Substitutions at an antibody interface with the bacterial molybdopterin synthase sulfur carrier subunit

The target is the molybdopterin synthase sulfur carrier subunit from Bacteria, with this sequence: MPNKLKIQYFALLREQRGLDEETVETKAATAEQLYEELVQKHGFGLPTSSLKVAVNDDFADWNAPLNDGDNVVFIPPVAGG

The binder is the heavy-chain and light-chain variable pair of an antibody, each chain numbered sequentially from its first residue: VH: QVQLVQSGAEVKKPGSSVKVSCKASGGLSSYDRISWVRQAPGQGLEWMGWILPDFGLPNYAQKFQGRVIITADESSNTAYMELNSLKSEDTAVYYCAKRPGSIRTAESPSRDTIEIIWGQGTMVTVSS VL: DIVLTQTPLSLPVSLGDQASISCRSSQSLLDFSGRTYLHWYLQKPGQSPKLLIYKASNRASGVPDRFSGSGSGTDFTLKISRVEAEDLGVYFCSQDRYFPSATFGAGTKLELK

Predicted starting complex, target first:
């Protein structure tokens, strides 16, 4: 059963995606699976080791489960290099 | 016992810069969120931005974009806020606030409790 | 930008009165899961702000049960069932619905008549 998620993009990822935010339906069970799916669709160049992820009001481990209705934020490093 | 201790009051001329420090006596972790909020005399609270100290990833309110630099030094458990091109309307008490990190895992999928720790404030006066 | 409008801006009371403070958001503060990202702070004279209520209705640690919060979406209320002297100060609502940004209402000063 796919989850309906809201994804917020920030900094370089926002620029690369061309959107501040979007709603997606996905069978990804974890934040890492979701990010990998998005990398494949949109060609993001940043690995998870250079990002933080937040789900709703909490930072999340990359293997943390995602639930229907979650808000997911990918937080890349500071632009400047 | 966790405290945030800020650097002392400053008096500055217009056009100069100020850098306020905020030291966490209980330490900073990679998931702590440090925010900077200011309050002009007799006025309300104004969010300036925040940082994840370990990751060095700041976010700024639109009003301050280009003038504020928020940094952190996890090794010294200290966050900094630098405000450039000071104007008289930047006269305010500047606060740091820490939201201790919580992390969602498979074992801990949600947390309901929020705790916020505030520094004592730093008065910055900008006058010619 | 999300605007938080507090009413009233000044609320004169007698000790023992019930007090009610309103906060209205220009946009919904609900997420998909029904979480509400509206918080209340009290700043007593000469002090730093202190969190009272988080996520609309949850009392922070050490906050007496005479404080209650309610509301969802765009309209929120903080109530104090019996005002005590230690409750005097300025109350701010705050939102962080659209992480990582936050905003504050202008504040409501609770003061003696």
């Amino acid at each position: 059963m796919p989850n309906k998620l809201k994804i917020q993009y920030f900094a370089l990822l926002r620029e690369q995606r061309g959107l501040d935010e979007e709603t997606v339906e996905t069978k990804a069970a974890t934040a890492e699976q979701l990010y990998e799916e998005l990398v494949q669709k949109h060609g993001f160049g940043l690995p998870t080791s250079s990002l933080k992820v937040a789900v709703n009001d909490d930072f999340a481990d990359w293997n943390a489960p995602l639930n229907d209705g979650d808000n997911v934020v990918f937080i890349p490093p500071v632009a400047g290099g | 016992q966790v405290q945030l201790v800020q650097s002392g009051a400053e008096v500055k001329k217009p056009g100069s810069s100020v850098k306020v420090s905020c030291k966490a006596s209980g330490g900073l972790s990679s998931y702590d969120r440090i925010s900077w909020v200011r309050q002009a005399p007799g006025q309300g609270l104004e969010w300036m931005g925040w940082i994840l100290p370990d990751f060095g990833l700041p976010n700024y309110a639109q009003k301050f974009q280009g003038r504020v630099i928020i940094t952190a030094d996890e090794s010294s458990n200290t966050a900094y806020m630098e405000l450039n091109s000071l104007k008289s309307e930047d006269t305010a008490v500047y606060y740091c606030a820490k939201r201790p990190g919580s992390i969602r895992t498979a074992e801990s999928p949600s947390r309901d409790t929020i705790e916020i720790i505030w520094g004592q404030g730093t008065m910055v006066t900008v006058s010619s | 930008d999300i605007v938080l409008t507090q009413t009233p801006l000044s609320l004169p009371v007698s000790l023992g009165d019930q007090a009610s403070i309103s906060c209205r958001s220009s946009q919904s503060l609900l997420d998909f899961s029904g979480r509400t990202y509206l918080h209340w702070y009290l700043q007593k004279p000469g002090q730093s702000p202190k969190l009272l209520i988080y996520k609309a209705s949850n009392r922070a640690s050490g906050v007496p049960d005479r404080f209650s919060g309610s509301g969802s979406g765009t309209d929120f209320t903080l109530k104090i069932s019996r005002v005590e002297a230690e409750d005097l100060g300025v109350y701010f609502c705050s939102q962080d619905r659209y992480f990582p940004s936050a905003t504050f209402g202008a504040g409501t000063k609770l003061e003696l008549k």

Structures and effects on binding alike are computed, the effects being judged from how a structure prediction model rated each interface; nothing here is measured.

The first step takes the starting design as the reference and makes one substitution, light-chain Ser33Met, in the first light-chain binding loop. Here is my read on Ser33Met: probably a loss in affinity. The reference is kept. The model settles on no reliable placement for either version, so no contact can explain the result. What is certain is the chemistry: a small polar side chain gives way to a long, nonpolar one.

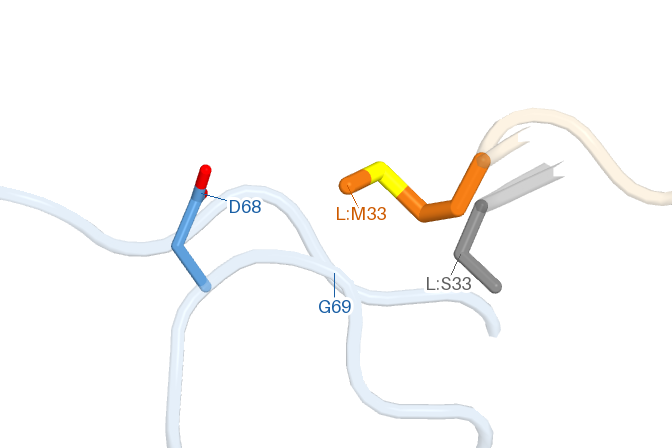
Light-chain Ser33Met near target Asp68 and Gly69, with the old side chain in gray, the new one in orange and the target's residues in blue; the old binder is laid onto the new pose. Only one of the repeated predictions is pictured each time, with dashes for its possible hydrogen bonds; some don't hold up in repeat predictions, and the text doesn't count them.

The next step combines four substitutions: heavy-chain Ser30Gln in the first loop, Arg104Leu and Arg111Tyr in the third, and light-chain Asp31Thr in the first. With these four together, predicted binding comes out weaker than for the reference, which stays. Three charged side chains are lost at once, which may matter on a target with many charged residues, but the placement remains uncertain and no single change can be blamed.

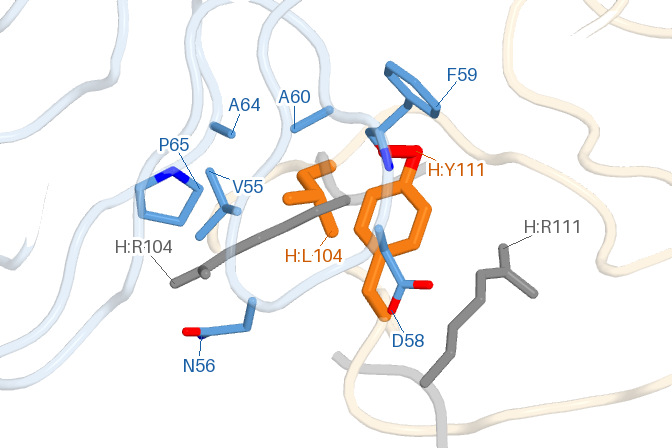
Heavy-chain Arg104Leu and Arg111Tyr, with target residues Val55, Asn56, Asp58, Phe59, Ala60, Ala64 and Pro65.

Another group of four follows: heavy-chain Tyr31Leu and Pro58Asn, in the first and second loops, with light-chain Phe32Gln and Phe99Leu, in the first and third. This variant is predicted to lose affinity for the target, and the reference is unchanged. Three aromatic rings disappear together, a plausible cost wherever they would cover nonpolar surface. Without a dependable placement, that stays an inference about the group.

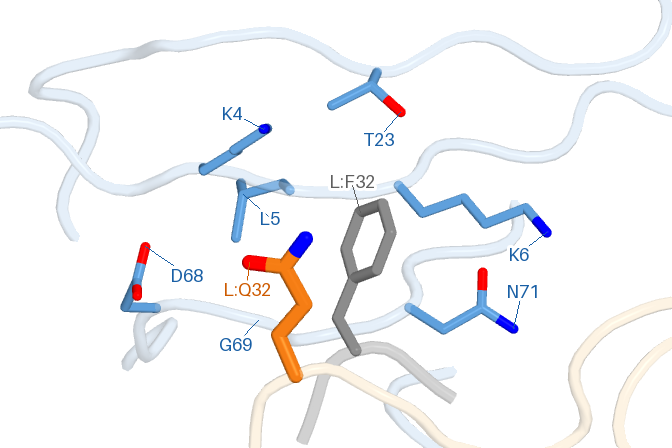
Light-chain Phe32Gln, with target residues Lys4, Leu5, Lys6, Thr23, Asp68, Gly69 and Asn71.

Heavy-chain Pro58Ile is then tried alone, in the second loop. In this binder, Pro58Ile reduces predicted binding, so Pro58 remains in the reference. Proline is the more rigid residue, and a more flexible loop may be part of the cost. No contacts are available to test the idea.

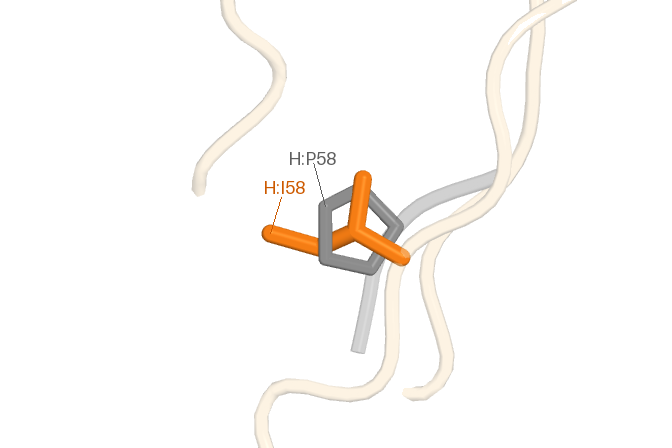
Heavy-chain Pro58Ile, the old binder laid onto the new pose, with no target residue close enough to be drawn.

Two substitutions in the third heavy-chain loop come next, Ser102Asp and Thr105Asn. Against the target, this variant performs worse than the reference in the prediction, and it is set aside. Ser102Asp adds a negative charge, which could be unwelcome near the target's acidic residues. The placement is again unresolved, and the two effects cannot be separated.

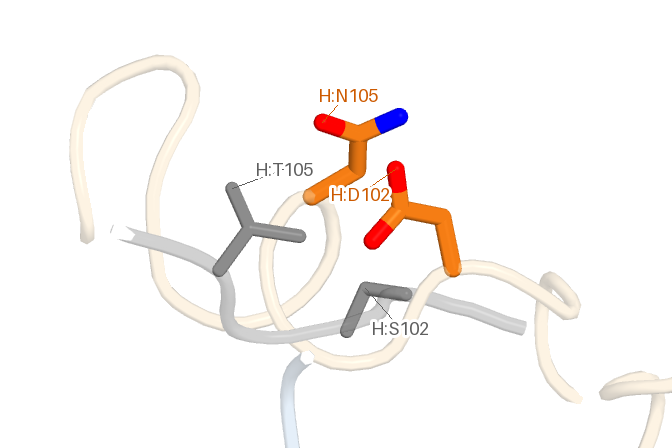
Heavy-chain Ser102Asp and Thr105Asn, the old binder laid onto the new pose, with no target residue close enough to be drawn.

The following step changes heavy-chain Phe55Met in the second loop and Ala106Asp in the third, with light-chain Arg97Lys and Pro100Ser in the third. Here is my read on the four: probably a gain in affinity. They are carried forward as the new reference. The complex now has a placement that can be read. Met55 rests against target Lys52, Pro76 and Pro77, where a flexible nonpolar side chain is a reasonable fit. The other three new residues make no lasting contact with the target, and the gain belongs to the group.

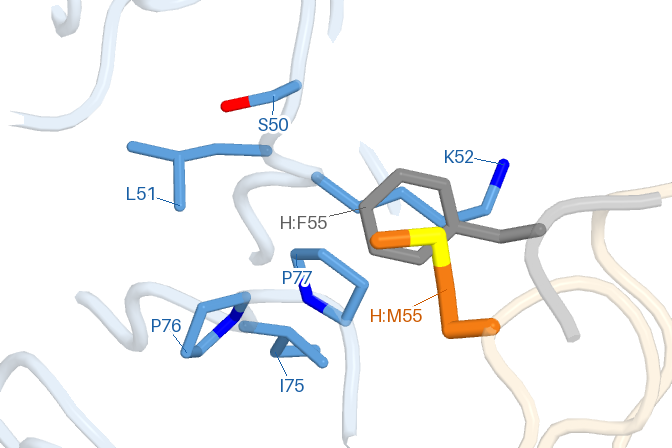
Heavy-chain Phe55Met, with target residues Ser50, Leu51, Lys52, Ile75, Pro76 and Pro77.

From this reference, heavy-chain Arg33Lys and Thr105Pro are combined with light-chain Arg35Tyr and Tyr37Arg. With all four, predicted binding comes out far weaker than for the reference, which is retained. In the reference, heavy-chain Arg33 forms a salt bridge with Asp57 and Thr105 lies against Asp61, while light-chain Arg35 touches Asn56 and Tyr37 touches Asp57. The variant has no reliable placement, so the fate of each contact is unknown. Arg33Lys keeps its positive charge, so loss of charge there is not an explanation.

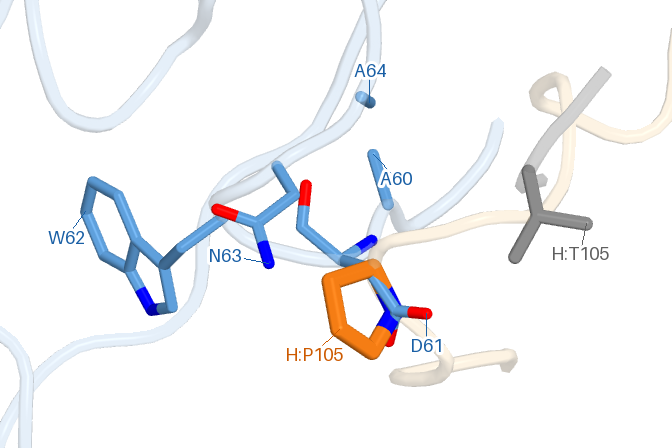
Heavy-chain Thr105Pro, the variant laid onto the earlier design's pose, with target residues Ala60, Asp61, Trp62, Asn63 and Ala64.

Light-chain Phe99Leu is now tested by itself. The Phe99Leu variant is predicted to lose affinity for the target, and Phe99 stays. In the reference, Phe99 sits among Phe10, Ala54, Phe59, Val73 and Ile75, a largely nonpolar patch. Leucine is also nonpolar but is smaller and has no aromatic ring, so it probably fills the patch less well. The variant's own placement is not dependable enough to show this directly.

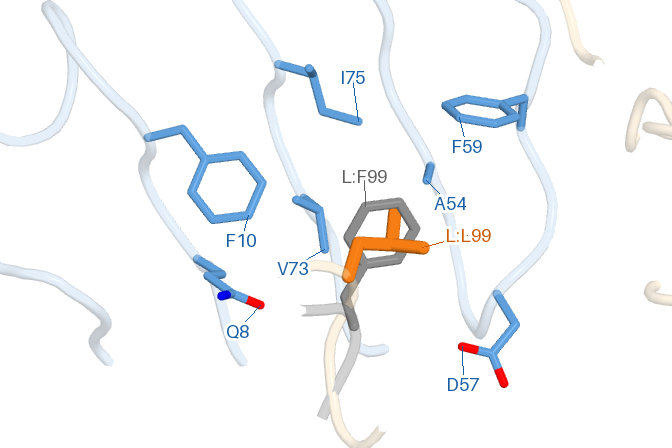
Light-chain Phe99Leu, with target residues Gln8, Phe10, Ala54, Asp57, Phe59, Val73 and Ile75.

Heavy-chain Asp106Pro revisits a residue changed two steps earlier. In this binder, Asp106Pro boosts predicted binding by a large margin and becomes part of the reference. Asp106 had no lasting contact; Pro106 lies against target Asn63, Ala64 and Pro65, where a compact nonpolar side chain probably suits better than a charged one. Elsewhere, the backbones of light-chain Tyr98 and Phe99 gain hydrogen bonds to Asp57 and Gln8, and Tyr98 also rests on Phe59. In exchange, heavy-chain Arg33 loses its salt bridge with Asp57, and Leu52 its contact with Phe59.

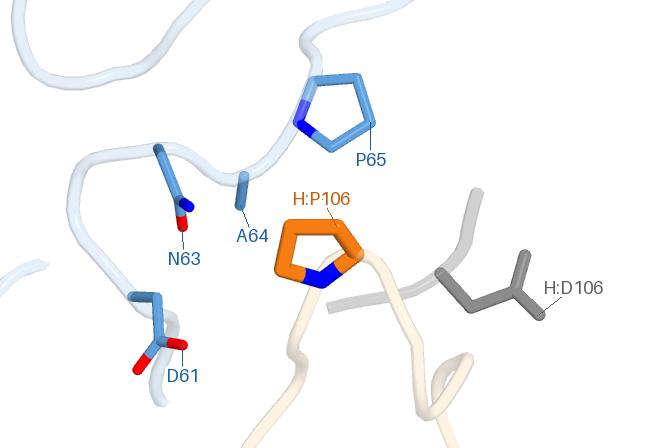
Heavy-chain Asp106Pro, with target residues Asp61, Asn63, Ala64 and Pro65.

Two light-chain substitutions follow, Arg35Lys in the first loop and Ala102Ser in the third. Against the target, this variant performs better than the reference in the prediction, and both changes are carried forward. The contacts do not readily say why. Lys35 only grazes Asn56, where Arg35 had fuller contact, and residue 102 has no lasting contact before or after. The backbone of heavy-chain Ser30 gains a hydrogen bond to Lys52, but Ser102 loses one to Asp58 and Pro106 loses its contact with Ala64.

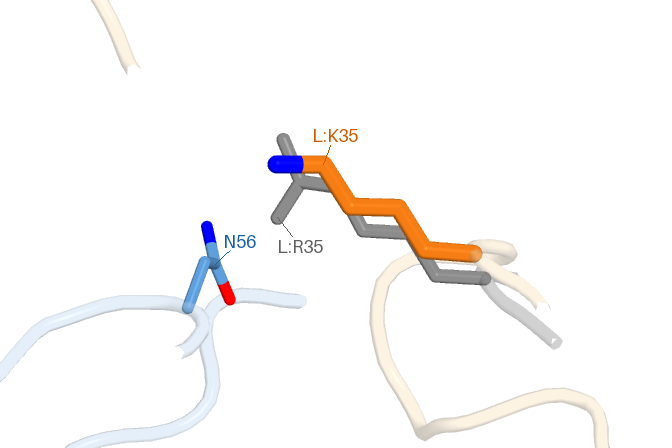
Light-chain Arg35Lys, with target residue Asn56.

Next, heavy-chain Tyr31Phe is paired with light-chain Ala56Val, in the second loop. Here is my read on the pair: probably a large loss in affinity. The reference stands. Tyr31 touches both Lys52 and Phe59, whereas Phe31 keeps only Phe59; residue 56 has no lasting contact either way. The Ser30 backbone bond to Lys52 also goes, as do the contacts of heavy-chain Trp50 with Phe10 and Met55 with Pro76. Losing tyrosine's polar hydroxyl may contribute, though the pair cannot prove it.

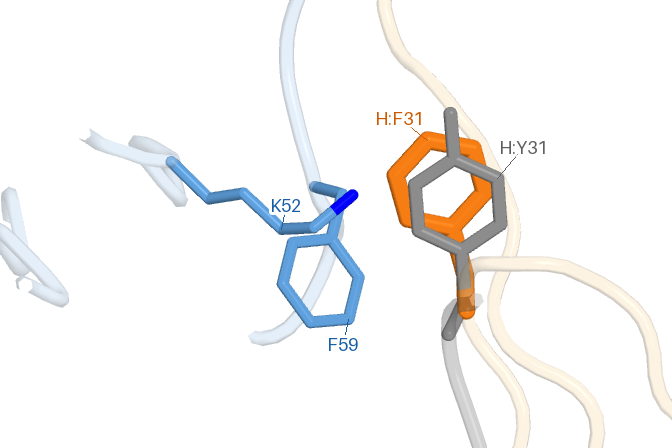
Heavy-chain Tyr31Phe, paired with light-chain Ala56Val, with target residues Lys52 and Phe59.

Light-chain Lys35Arg and Tyr98Phe are then combined. With this pair, predicted binding comes out weaker than for the reference, which is kept. Arg35 regains its contact with Asn56, so that contact alone does not secure a gain. Phe98 keeps its backbone hydrogen bond to Asp57 and its place against Phe59, but no longer rests on Asp57. Phenylalanine's lack of a hydroxyl may make it less suited to this acidic neighbor.

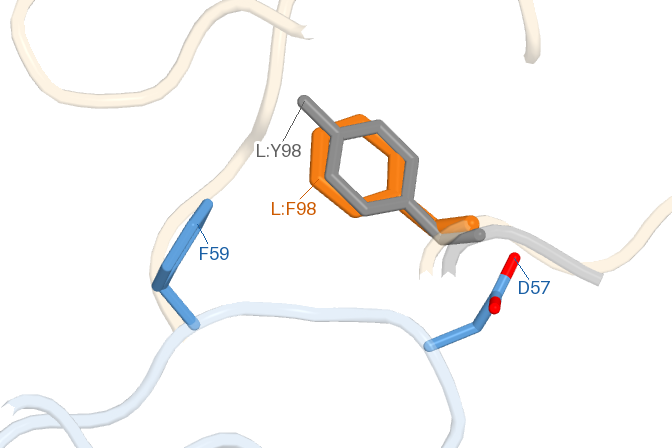
Light-chain Tyr98Phe, with target residues Asp57 and Phe59.

The next pair is heavy-chain Ser30Phe and Trp50Leu, in the first and second loops. This variant is predicted to lose much of its affinity for the target, and neither change is kept. Phe30 lies against Lys52 but gives up the backbone hydrogen bond that Ser30 made there. Leu50 loses Trp50's contact with Phe10, perhaps because it is much smaller. Arg33 regains its salt bridge with Asp57, yet this does not offset the losses, which include light-chain Tyr98's contacts with Asp57 and Phe59.

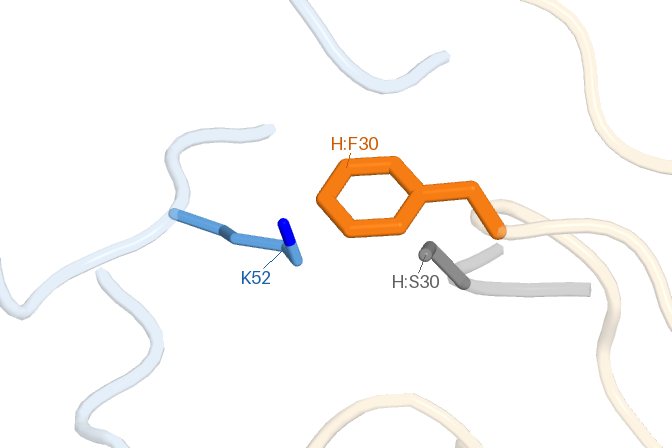
Heavy-chain Ser30Phe, with target residue Lys52.

Heavy-chain Tyr31Phe returns, this time alone. In this binder, Tyr31Phe reduces predicted binding, so Tyr31 stays in the reference. Phe31 still touches both Lys52 and Phe59, and Ser102 even gains a hydrogen bond to Asp58, so the listed contacts do not explain the loss. The hydroxyl is the only group removed, which suggests that it has some value here.

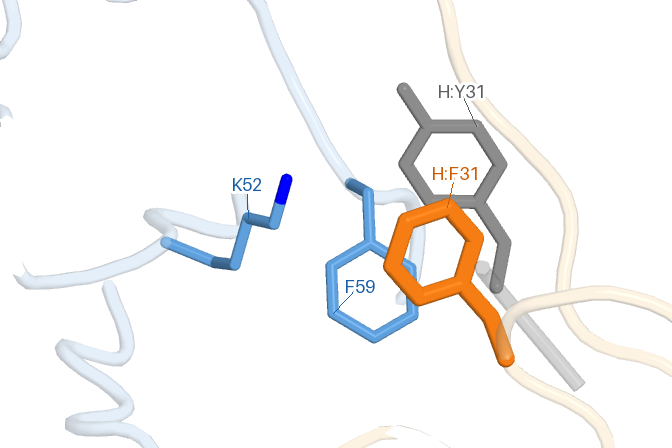
Heavy-chain Tyr31Phe as a lone substitution, with target residues Lys52 and Phe59.

A wider step joins heavy-chain Leu52Ala and Arg111Lys to light-chain Lys97Arg and Tyr98Leu. Against the target, this variant performs far worse than the reference in the prediction, and it is dropped. Leu98 retains the backbone hydrogen bond to Asp57 but loses contact with Phe59, as might follow from removing an aromatic ring. Ala52 does reach Phe59, while the changes at 97 and 111 alter little. Trp50 also loses Phe10, so the blame remains shared.

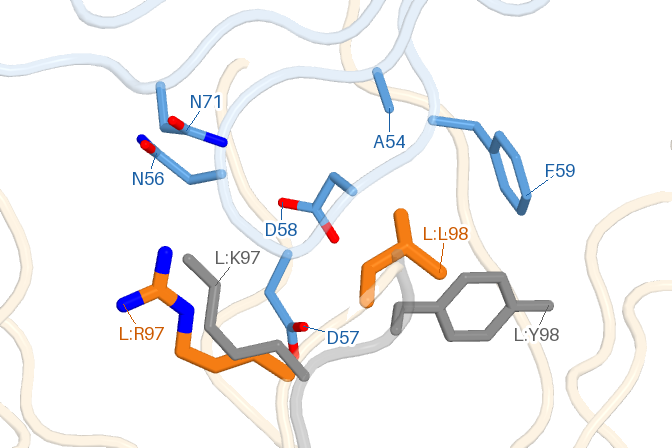
Light-chain Tyr98Leu and Lys97Arg, with target residues Ala54, Asn56, Asp57, Asp58, Phe59 and Asn71.

Another four are heavy-chain Leu52Ile, Ser102Ala and Ser110Tyr, with light-chain Asp31Leu. Here is my read on the group: probably a large loss in affinity. The reference is unchanged. Light-chain Asp31 has a hydrogen bond to Asn71 that nonpolar Leu31 cannot replace with its side chain. Ala102 preserves the backbone-to-backbone bond with Phe59, while residues 52 and 110 lose only slight contacts. Heavy-chain Asp54 also loses its salt bridge with Lys52.

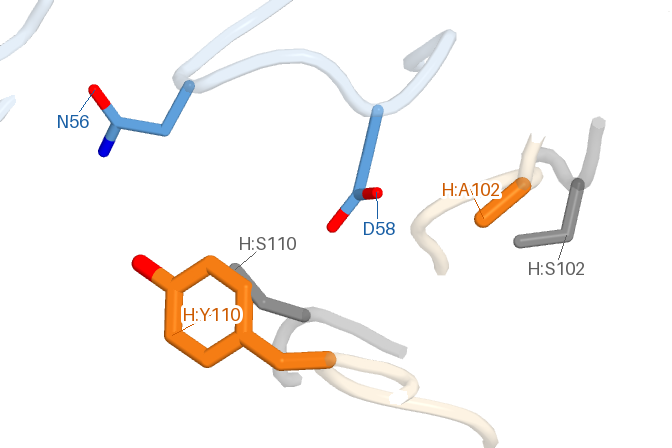
Heavy-chain Ser102Ala and Ser110Tyr, with target residues Asn56 and Asp58.

Heavy-chain Met55Val is then combined with light-chain Lys35Arg, Tyr37Lys and Phe99Leu. With these four, predicted binding comes out far weaker than for the reference, which holds. Val55 keeps Lys52 but loses Ile75, Pro76, Pro77 and a backbone bond with Val78. Leu99 keeps only Phe10 and Val73 of Phe99's wider set. Both replacements are smaller, a likely reason for the lost coverage. Lys37 gains a salt bridge with Asp57, which does not rescue the group.

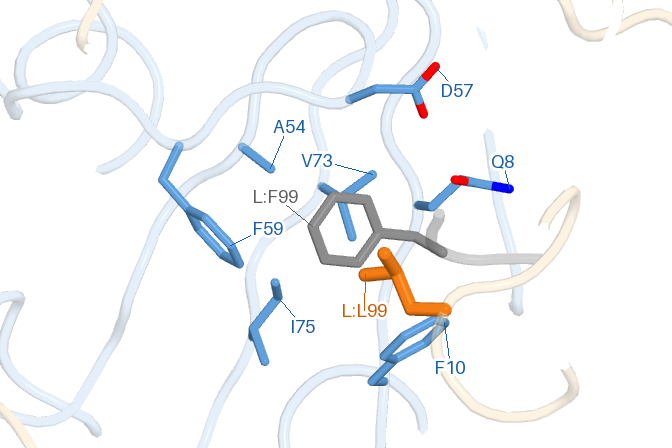
Light-chain Phe99Leu, combined with three other substitutions, with target residues Gln8, Phe10, Ala54, Asp57, Phe59, Val73 and Ile75.

The overall best is therefore the design reached with light-chain Arg35Lys and Ala102Ser, predicted to bind far more strongly than the start. It also carries heavy-chain Phe55Met and Ala106Pro, and light-chain Arg97Lys and Pro100Ser: VH: QVQLVQSGAEVKKPGSSVKVSCKASGGLSSYDRISWVRQAPGQGLEWMGWILPDMGLPNYAQKFQGRVIITADESSNTAYMELNSLKSEDTAVYYCAKRPGSIRTPESPSRDTIEIIWGQGTMVTVSS VL: DIVLTQTPLSLPVSLGDQASISCRSSQSLLDFSGKTYLHWYLQKPGQSPKLLIYKASNRASGVPDRFSGSGSGTDFTLKISRVEAEDLGVYFCSQDKYFSSSTFGAGTKLELK

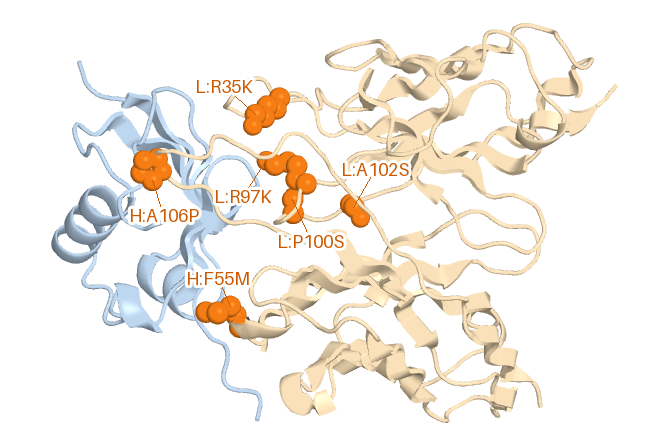
The whole complex, with the target in pale blue, the binder in pale orange and the side chains that differ from the start shown as orange spheres.

For this target, the predictions favor an aromatic residue at light-chain 99, set into the nonpolar patch around Phe10, Phe59, Val73 and Ile75; leucine fares worse there alone and in groups. They favor tyrosine over phenylalanine at heavy-chain 31, beside Lys52 and Phe59, and a compact nonpolar proline rather than aspartate at heavy-chain 106. Light-chain Ser33, whose backbone bonds with that of Gly69, and heavy-chain Pro58 are also better left alone than changed to methionine and isoleucine.

Other lessons are less certain, because the substitutions came in groups. Methionine seems to suit heavy-chain 55, against Lys52, Ile75 and the two prolines, and tryptophan heavy-chain 50, against Phe10. Tyrosine seems to suit light-chain 98, beside Asp57 and Phe59, and aspartate light-chain 31, bonded to Asn71. Opposite charges also have a place: heavy-chain Asp54 pairs with Lys52, and Arg99 with Asp57. What the predictions advise against is trimming the large side chains that cover nonpolar surface, or expecting one added salt bridge to make up for their loss.